# Interface mutations in a minibinder against a Bacillales DUF2524 protein

The starting design is a helical minibinder of 81 residues that lays its first and third helices against the helices of a DUF2524 domain-containing protein from Bacillales.

Target sequence: MATRQSVEDCMNRCEDAILYANEQLDEALRQGFYQDAEFSEAQADLEQAVMELEKLKDSSNAQQREQLDRTRLKVQQLQNQMILQNQERPPYGTMM

Starting design: SPKEEKERLEAKIESIVAQLADIVADLMPNADEEDRRLIEEAERLMAIPPEDFSEEQLERLLELMMELSRREIEAFRARRQ

Predicted complex (target, then binder):
Amino acid sequence: MATRQSVEDCMNRCEDAILYANEQLDEALRQGFYQDAEFSEAQADLEQAVMELEKLKDSSNAQQREQLDRTRLKVQQLQNQMILQNQERPPYGTMM
Amino acid sequence: SPKEEKERLEAKIESIVAQLADIVADLMPNADEEDRRLIEEAERLMAIPPEDFSEEQLERLLELMMELSRREIEAFRARRQ
């Protein structure tokens, strides 16, 4: 059974990842055409957040699962958006 | 191709609009005056068909999504305490 604190801690980490990803999306849009290490780090943070959310859901009650599912959807929407943003830039340094 | 690029852009706009709609629904019950101003601007942009967005409108829509998301998270955290 997930504790109230463990669910809150997970949601806080996911929300931090969301905020960081939003900052990197805003930076990428304003700069135009480059993605840097921070953009990739934000994507990795979101991926870790999804893994943690899904793991915690297995031991969560119905009310906790609803909170985690809403957060998971926000994370996944951002992940999709970052993928779309990245497709519009040529990858820096991937030419071989 | 220009057609494929347009379709990808429209999908990006639809994704942002969906996120904004969820954020607005979460904020509205307890929106302060600045939240209401941002939401009104976001709703005006969300009413634009995806094929009609300018680059400037898209940039603004994304900025609003990010600012409103930040406000939503801060409000949500305050209620958890």
């Amino acid at each position: 059974m997930a504790t109230r604190q463990s669910v809150e801690d997970c949601m806080n980490r996911c929300e931090d990842a969301i905020l960081y990803a939003n900052e990197q999306l805003d930076e990428a849009l304003r700069q135009g055409f480059y993605q840097d290490a921070e953009f990739s780090e934000a994507q990795a943070d979101l991926e870790q957040a999804v893994m943690e959310l899904e793991k915690l859901k297995d031991s969560s009650n119905a009310q906790q699962r609803e909170q985690l599912d809403r957060t998971r959807l926000k994370v996944q929407q951002l992940q999709n958006q970052m993928i779309l943003q990245n497709q519009e830039r040529p990858p820096y340094g991937t030419m071989m | 191709s220009p057609k494929e690029e347009k379709e990808r852009l429209e999908a990006k706009i639809e994704s942002i609009v969906a996120q904004l709609a969820d954020i607005v629904a979460d904020l509205m019950p307890n929106a302060d005056e600045e939240d209401r101003r941002l939401i009104e601007e976001a709703e005006r942009l969300m009413a634009i068909p995806p094929e009609d967005f300018s680059e400037e409108q898209l940039e603004r829509l994304l900025e609003l999504m990010m600012e409103l998301s930040r406000r939503e998270i801060e409000a949500f955290r305050a209620r958890r305490q």

Binder helix 3 follows a largely acidic stretch of the target. Its R77 and R80 form salt bridges near target E15, I73 rests on target I18 and L19, and M66 and L62 cover the surface from target N22 to L29. On helix 1, binder K12, I16 and Q19 meet the target between Q77 and Q85. Every structure and binding outcome here comes from computation, and nothing has been measured.

## Candidate 1: M65Q

The M65Q variant's predicted grip on the target is about as tight as before. Binder M65, on helix 3, lies against target Q81, whereas glutamine only grazes N22. Binder I16 also loses Q81, while R77 settles against target E15. The methionine appears to contribute little, and the starting design is retained.

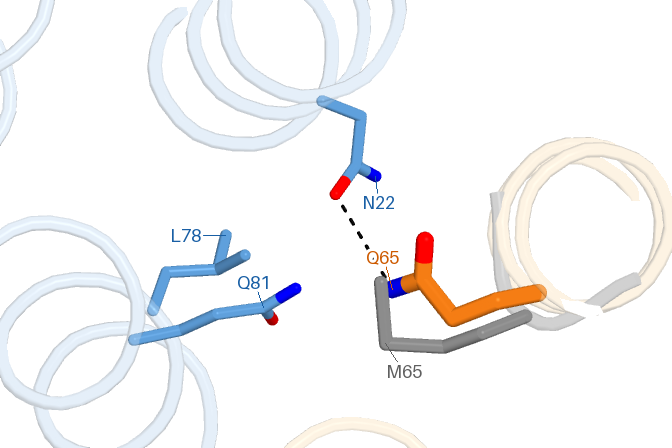
M65Q is shown with the old side chain in gray, the new one in orange, and target N22, L78 and Q81 in blue. Dashes in these pictures mark polar contacts in a single prediction; only those that persist from model to model count as bonds in the text.

## Candidate 2: L62G and R80K

In the presence of L62G and R80K, modelled binding appears diminished. Glycine has no side chain to replace the leucine's contact with target L29. Lysine keeps the hydrogen bond to target N12 but loses the E15 salt bridge and the contact with E8, and the binder shifts on the target. Either helix 3 mutation could be responsible, and neither is kept.

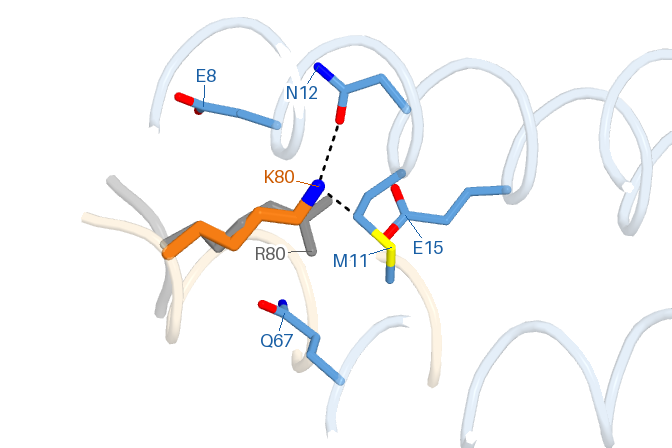
R80K is shown with target E8, M11, N12 and E15.

## Candidate 3: L62W and I73V

Combining L62W with I73V yields a binder predicted to grip less firmly than the best design so far. Tryptophan retains target L29 and also reaches L25, Q81 and Q85, while valine meets the same residues as isoleucine. Elsewhere, binder I16, R70 and R80 lose contact with target Q81, L19 and E8, respectively. The altered bulk may disturb the surrounding fit, though the mutations cannot be judged separately. Both are dropped.

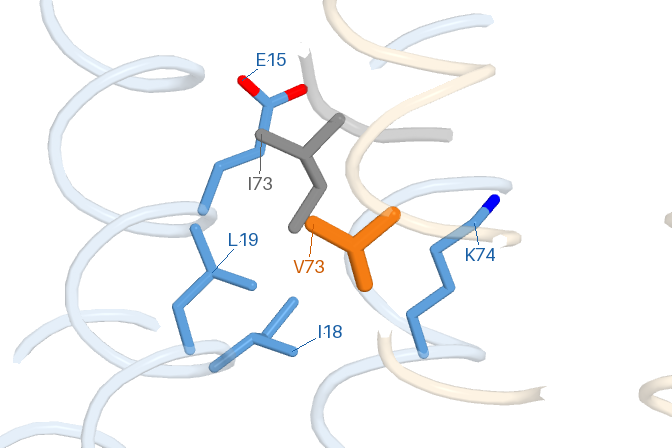
I73V is shown with target E15, I18, L19 and K74.

## Candidate 4: Q19F

With Q19F, the computed affinity for the target rises. Glutamine at this helix 1 position leans on target Q77, whereas phenylalanine spans K74, Q77 and L78. Binder A11 also comes to rest on target L84. The ring probably suits the nonpolar surface formed by the leucine and the carbon chains of its polar neighbors. Q19F is carried forward.

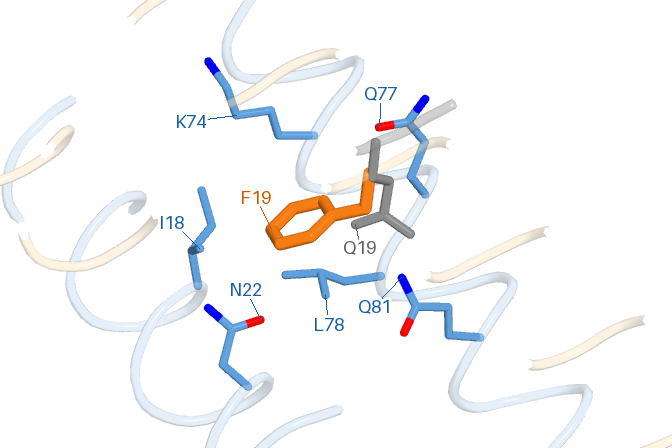
Q19F is shown with nearby target residues, including K74, Q77 and L78.

## Candidate 5: R80K

The predicted consequence of R80K is greatly weakened binding. Binder R80, at the end of helix 3, touches target E8, hydrogen-bonds to N12 and pairs with E15. The lysine variant cannot be placed reliably, so its contacts are unknown. Because the charge is unchanged, the loss suggests a need for arginine's reach and its broad hydrogen-bonding guanidinium group. R80 stays.

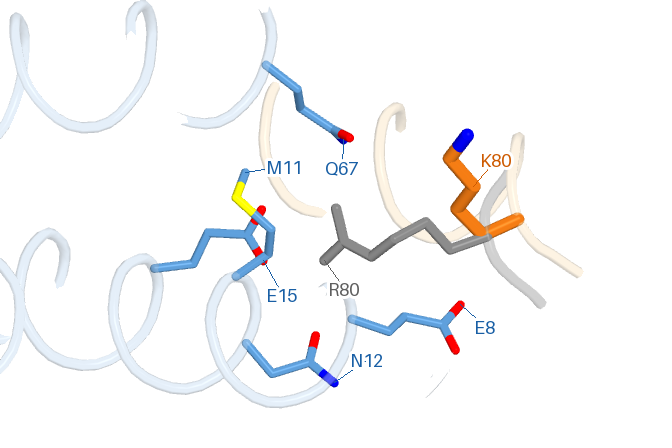
R80K is overlaid on the earlier design's pose beside target E8, N12 and E15.

## Candidate 6: A11S

The A11S variant's modelled hold on the target is essentially unchanged. Alanine on helix 1 touches target L84, while the more polar serine finds no lasting partner. This small nonpolar contact seems dispensable, and the mutation is not adopted.

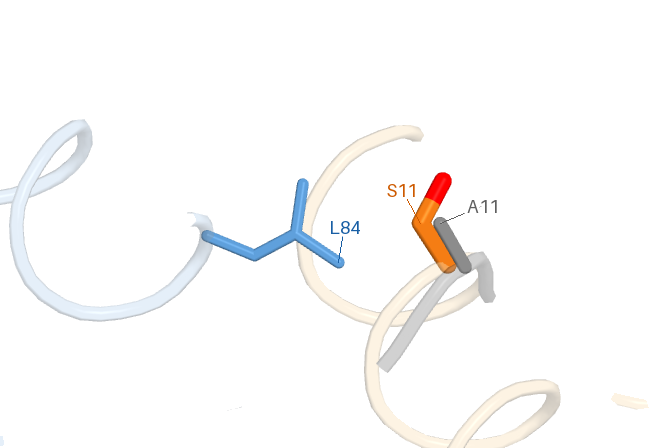
A11S is shown with target L84.

## Candidate 7: F76W

In the presence of F76W, predicted binding appears unaffected. Phenylalanine on helix 3 only skims target E15, whereas tryptophan lies across the target's M11, E15, R70 and K74. However, binder D22 loses a hydrogen bond to target Q77, binder D26 its salt bridge to K74, and binder M66 its contact with E23. The gains and losses may cancel, and F76 is retained.

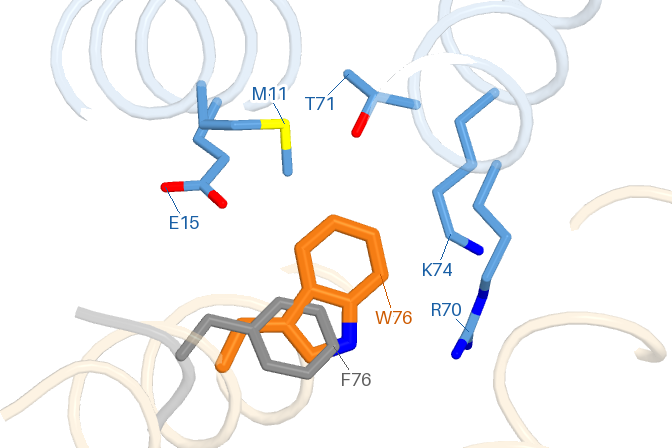
F76W is shown with target M11, E15, R70 and K74.

## Candidate 8: R77P

R77P yields a binder expected to grip far less firmly than the best design so far. Binder R77 hydrogen-bonds to target N12 and forms salt bridges with E15 and D16, while proline makes no stable contact. The binder shifts, and its F19 loses target K74 and Q77. Proline removes the charge and may also distort helix 3, since it cannot donate a backbone hydrogen bond. It is discarded.

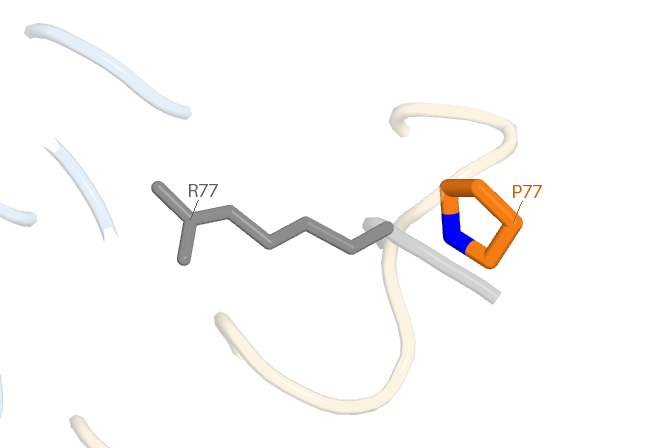
R77P is shown with the old binder overlaid on the new pose and no target residue near enough to draw.

## Candidate 9: S15H and F19Q

With S15H and F19Q, predicted affinity falls. On helix 1, histidine rests on target L84, which serine only brushes, but glutamine gives up the ring's close fit against K74, Q77 and L78. Reversing Q19F is the likely cause, given candidate 4, although the histidine's own effect is unknown. Neither mutation is kept.

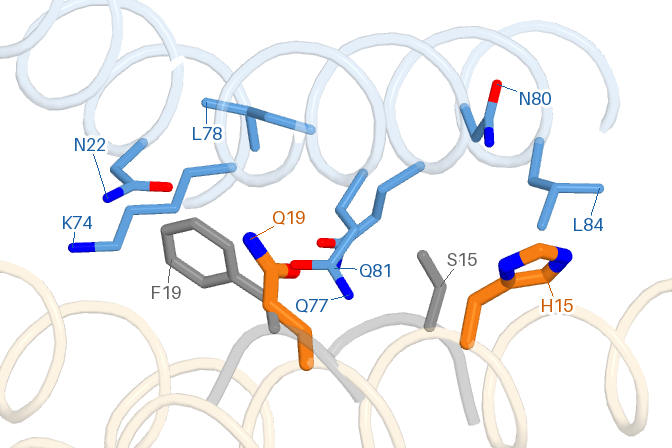
S15H and F19Q are shown with target residues including K74, Q77, L78 and L84.

## Candidate 10: E63Y and M65Y

The computed consequence of E63Y with M65Y is much weaker binding. In the best design so far, binder E63 forms a salt bridge with target R30, and tyrosine offers no steady replacement. Y65 trades methionine's glancing contacts with target N22 and Q81 for a hydrogen bond to Q77, while binder F19 loses target K74. The missing charge pair, crowding near F19, or both could account for the decline. The pair is dropped.

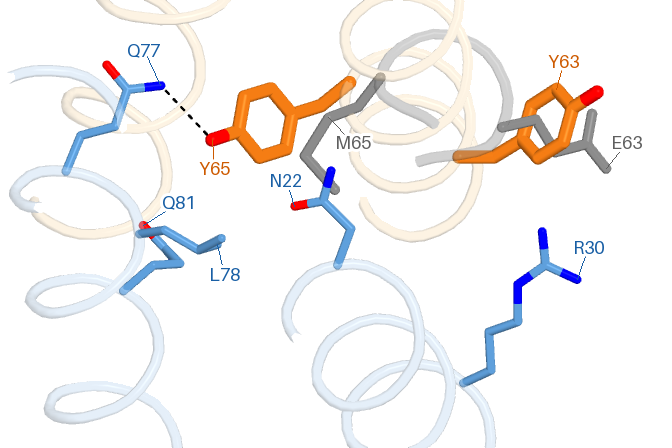
E63Y and M65Y are shown with target N22, R30, Q77, L78 and Q81.

## Candidate 11: I73V

The I73V variant's predicted grip is far looser than before. Isoleucine fits against target E15, I18 and L19, and valine, one carbon smaller, no longer reaches I18. Poorer filling of this patch is plausible, but valine keeps I18 in candidate 3, so the contacts explain the large loss only in part. I73 remains.

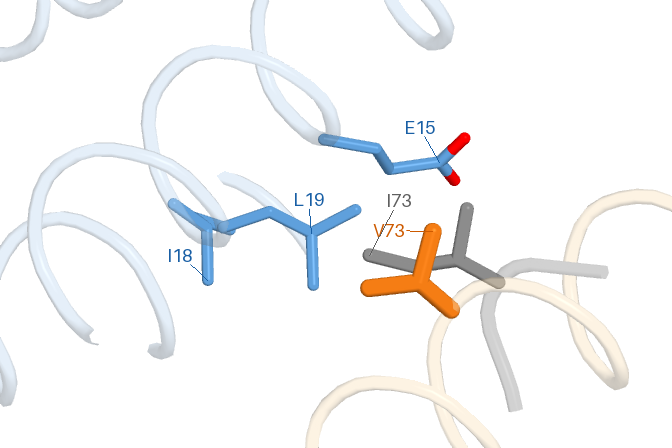
I73V is shown with target E15, I18 and L19.

## Candidate 12: R77W

In the presence of R77W, modelled binding appears sharply diminished. No dependable bound arrangement emerges, and a neutral ring cannot reproduce arginine's salt bridges to target E15 and D16. Tryptophan fits a helix more readily than proline does, so the similar results point to the loss of arginine's polar interactions as a shared cause. R77 is retained.

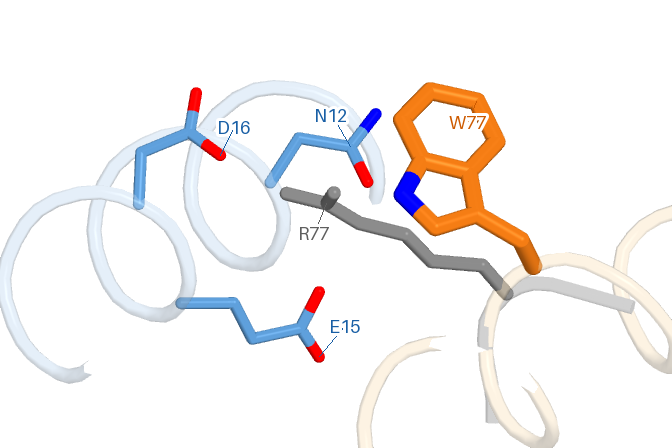
R77W is overlaid on the earlier design's pose beside target N12, E15 and D16.

## Candidate 13: R80H

R80H yields a binder predicted to hold the target much less firmly than the best design so far. Its placement is too uncertain to assign contacts. Histidine is shorter than arginine and mostly uncharged at neutral pH, so it probably cannot sustain the network with target E8, N12 and E15. It is not adopted.

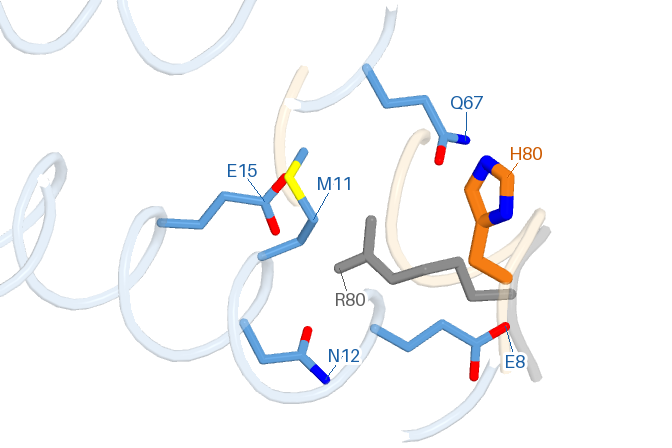
R80H is shown with target E8, M11, N12 and E15.

## Candidate 14: M66R

With M66R, computed affinity falls steeply. Methionine on helix 3 lies against target N22, E23 and D26, whereas arginine makes only marginal contact with N22 and D26. Despite the acidic surroundings, no salt bridge forms, so the mutation seems to give up packing without compensation. It is set aside.

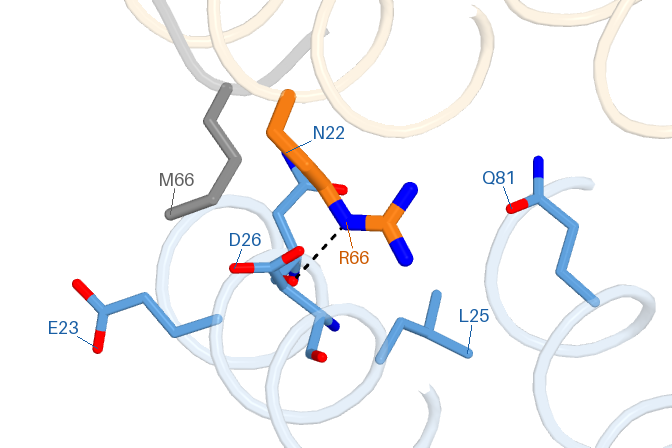
M66R is shown with target N22, E23, L25 and D26.

## Candidate 15: K12L and M66K

The predicted consequence of K12L with M66K is greatly strengthened binding. Binder K66 preserves methionine's contacts with target N22, E23 and D26 and adds salt bridges to E23 and D26. Its slender chain apparently places a charge where arginine's bulkier tip does not settle.

On helix 1, L12 gives up lysine's hydrogen bond to target Q85 and salt bridge to E88, but nestles against Q81, L84 and Q85. Binder R8 now touches target L84 and hydrogen-bonds to its backbone, although it also approaches the like-charged R89. Neither mutation is tested alone, so the gain belongs to the pair, and both are carried forward with Q19F.

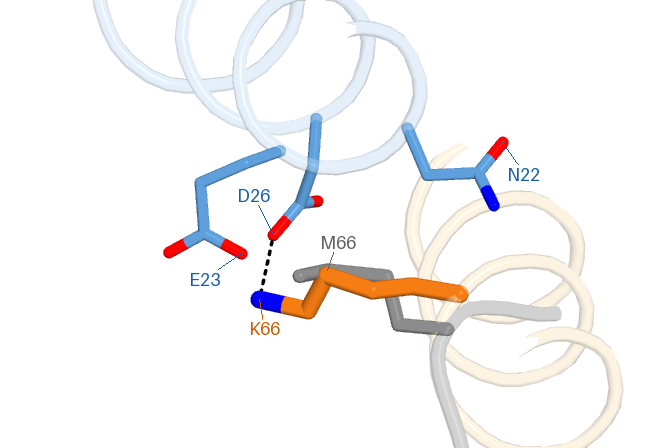
M66K is shown with target N22, E23 and D26.

## Candidate 16: M65Q

The M65Q variant's modelled grip is tighter than before. Methionine only brushes target N22, L25, L78 and Q81, while glutamine's amide hydrogen-bonds to N22 and Q81, linking distant parts of the target chain. Binder R8 also leaves target R89 and forms a salt bridge with E88, though binder E5 now lies near that same negative charge. The mutation makes no clear difference in candidate 1, which suggests that the intervening changes let glutamine reach its partners. M65Q is kept.

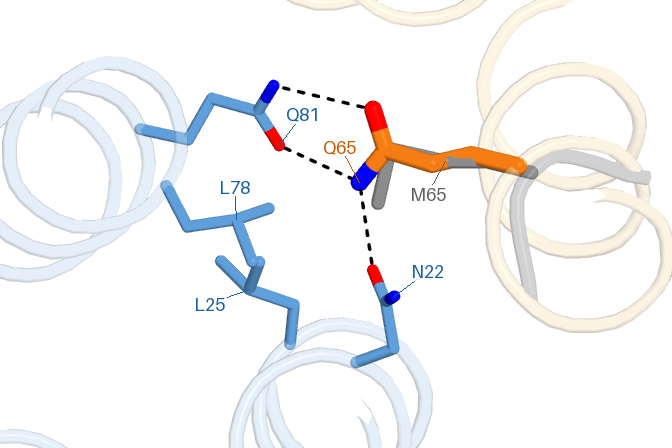
M65Q is shown with target N22, L25, L78 and Q81.

## The design with K12L, Q19F, M65Q and M66K

Candidate 16 is the best design overall. It is predicted to bind far better than the starting design, and its interface is modelled with confidence.

Final design: SPKEEKERLEALIESIVAFLADIVADLMPNADEEDRRLIEEAERLMAIPPEDFSEEQLERLLELQKELSRREIEAFRARRQ

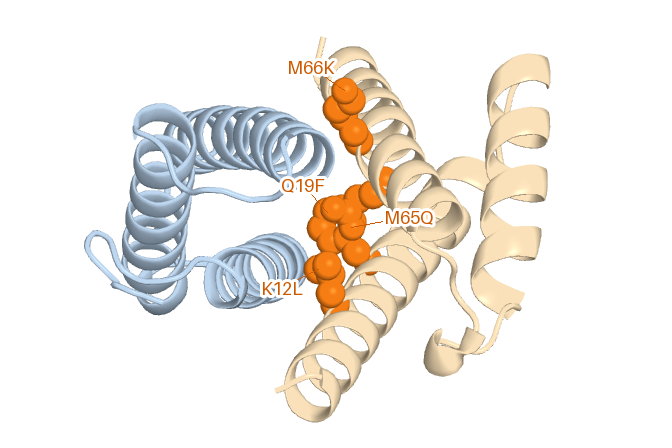
The whole complex is shown with the target in pale blue, the binder in pale orange, and the side chains that differ from the start as orange spheres.

## What the predictions favor

On binder helix 3, the predictions favor arginines at 77 and 80, facing the target's acidic patch around E15, and isoleucine at 73 against target I18 and L19. On helix 1, they favor phenylalanine at 19 over target K74, Q77 and L78. Lysine at 66, pairing with target E23 and D26, is favored together with leucine at 12 against target L84. In that setting, glutamine at 65 is preferred as a bridge between target N22 and Q81.

The predictions disfavor replacing either arginine, even with lysine at 80, as well as shortening I73 to valine or placing arginine at 66. L62 and E63 are best left alone, though the evidence comes only from paired mutations. Positions 11 and 76 tolerate the substitutions tried without benefit. Across this interface, a matching charge or a larger ring appears useful only when the side chain also fits and leaves the important surrounding contacts intact.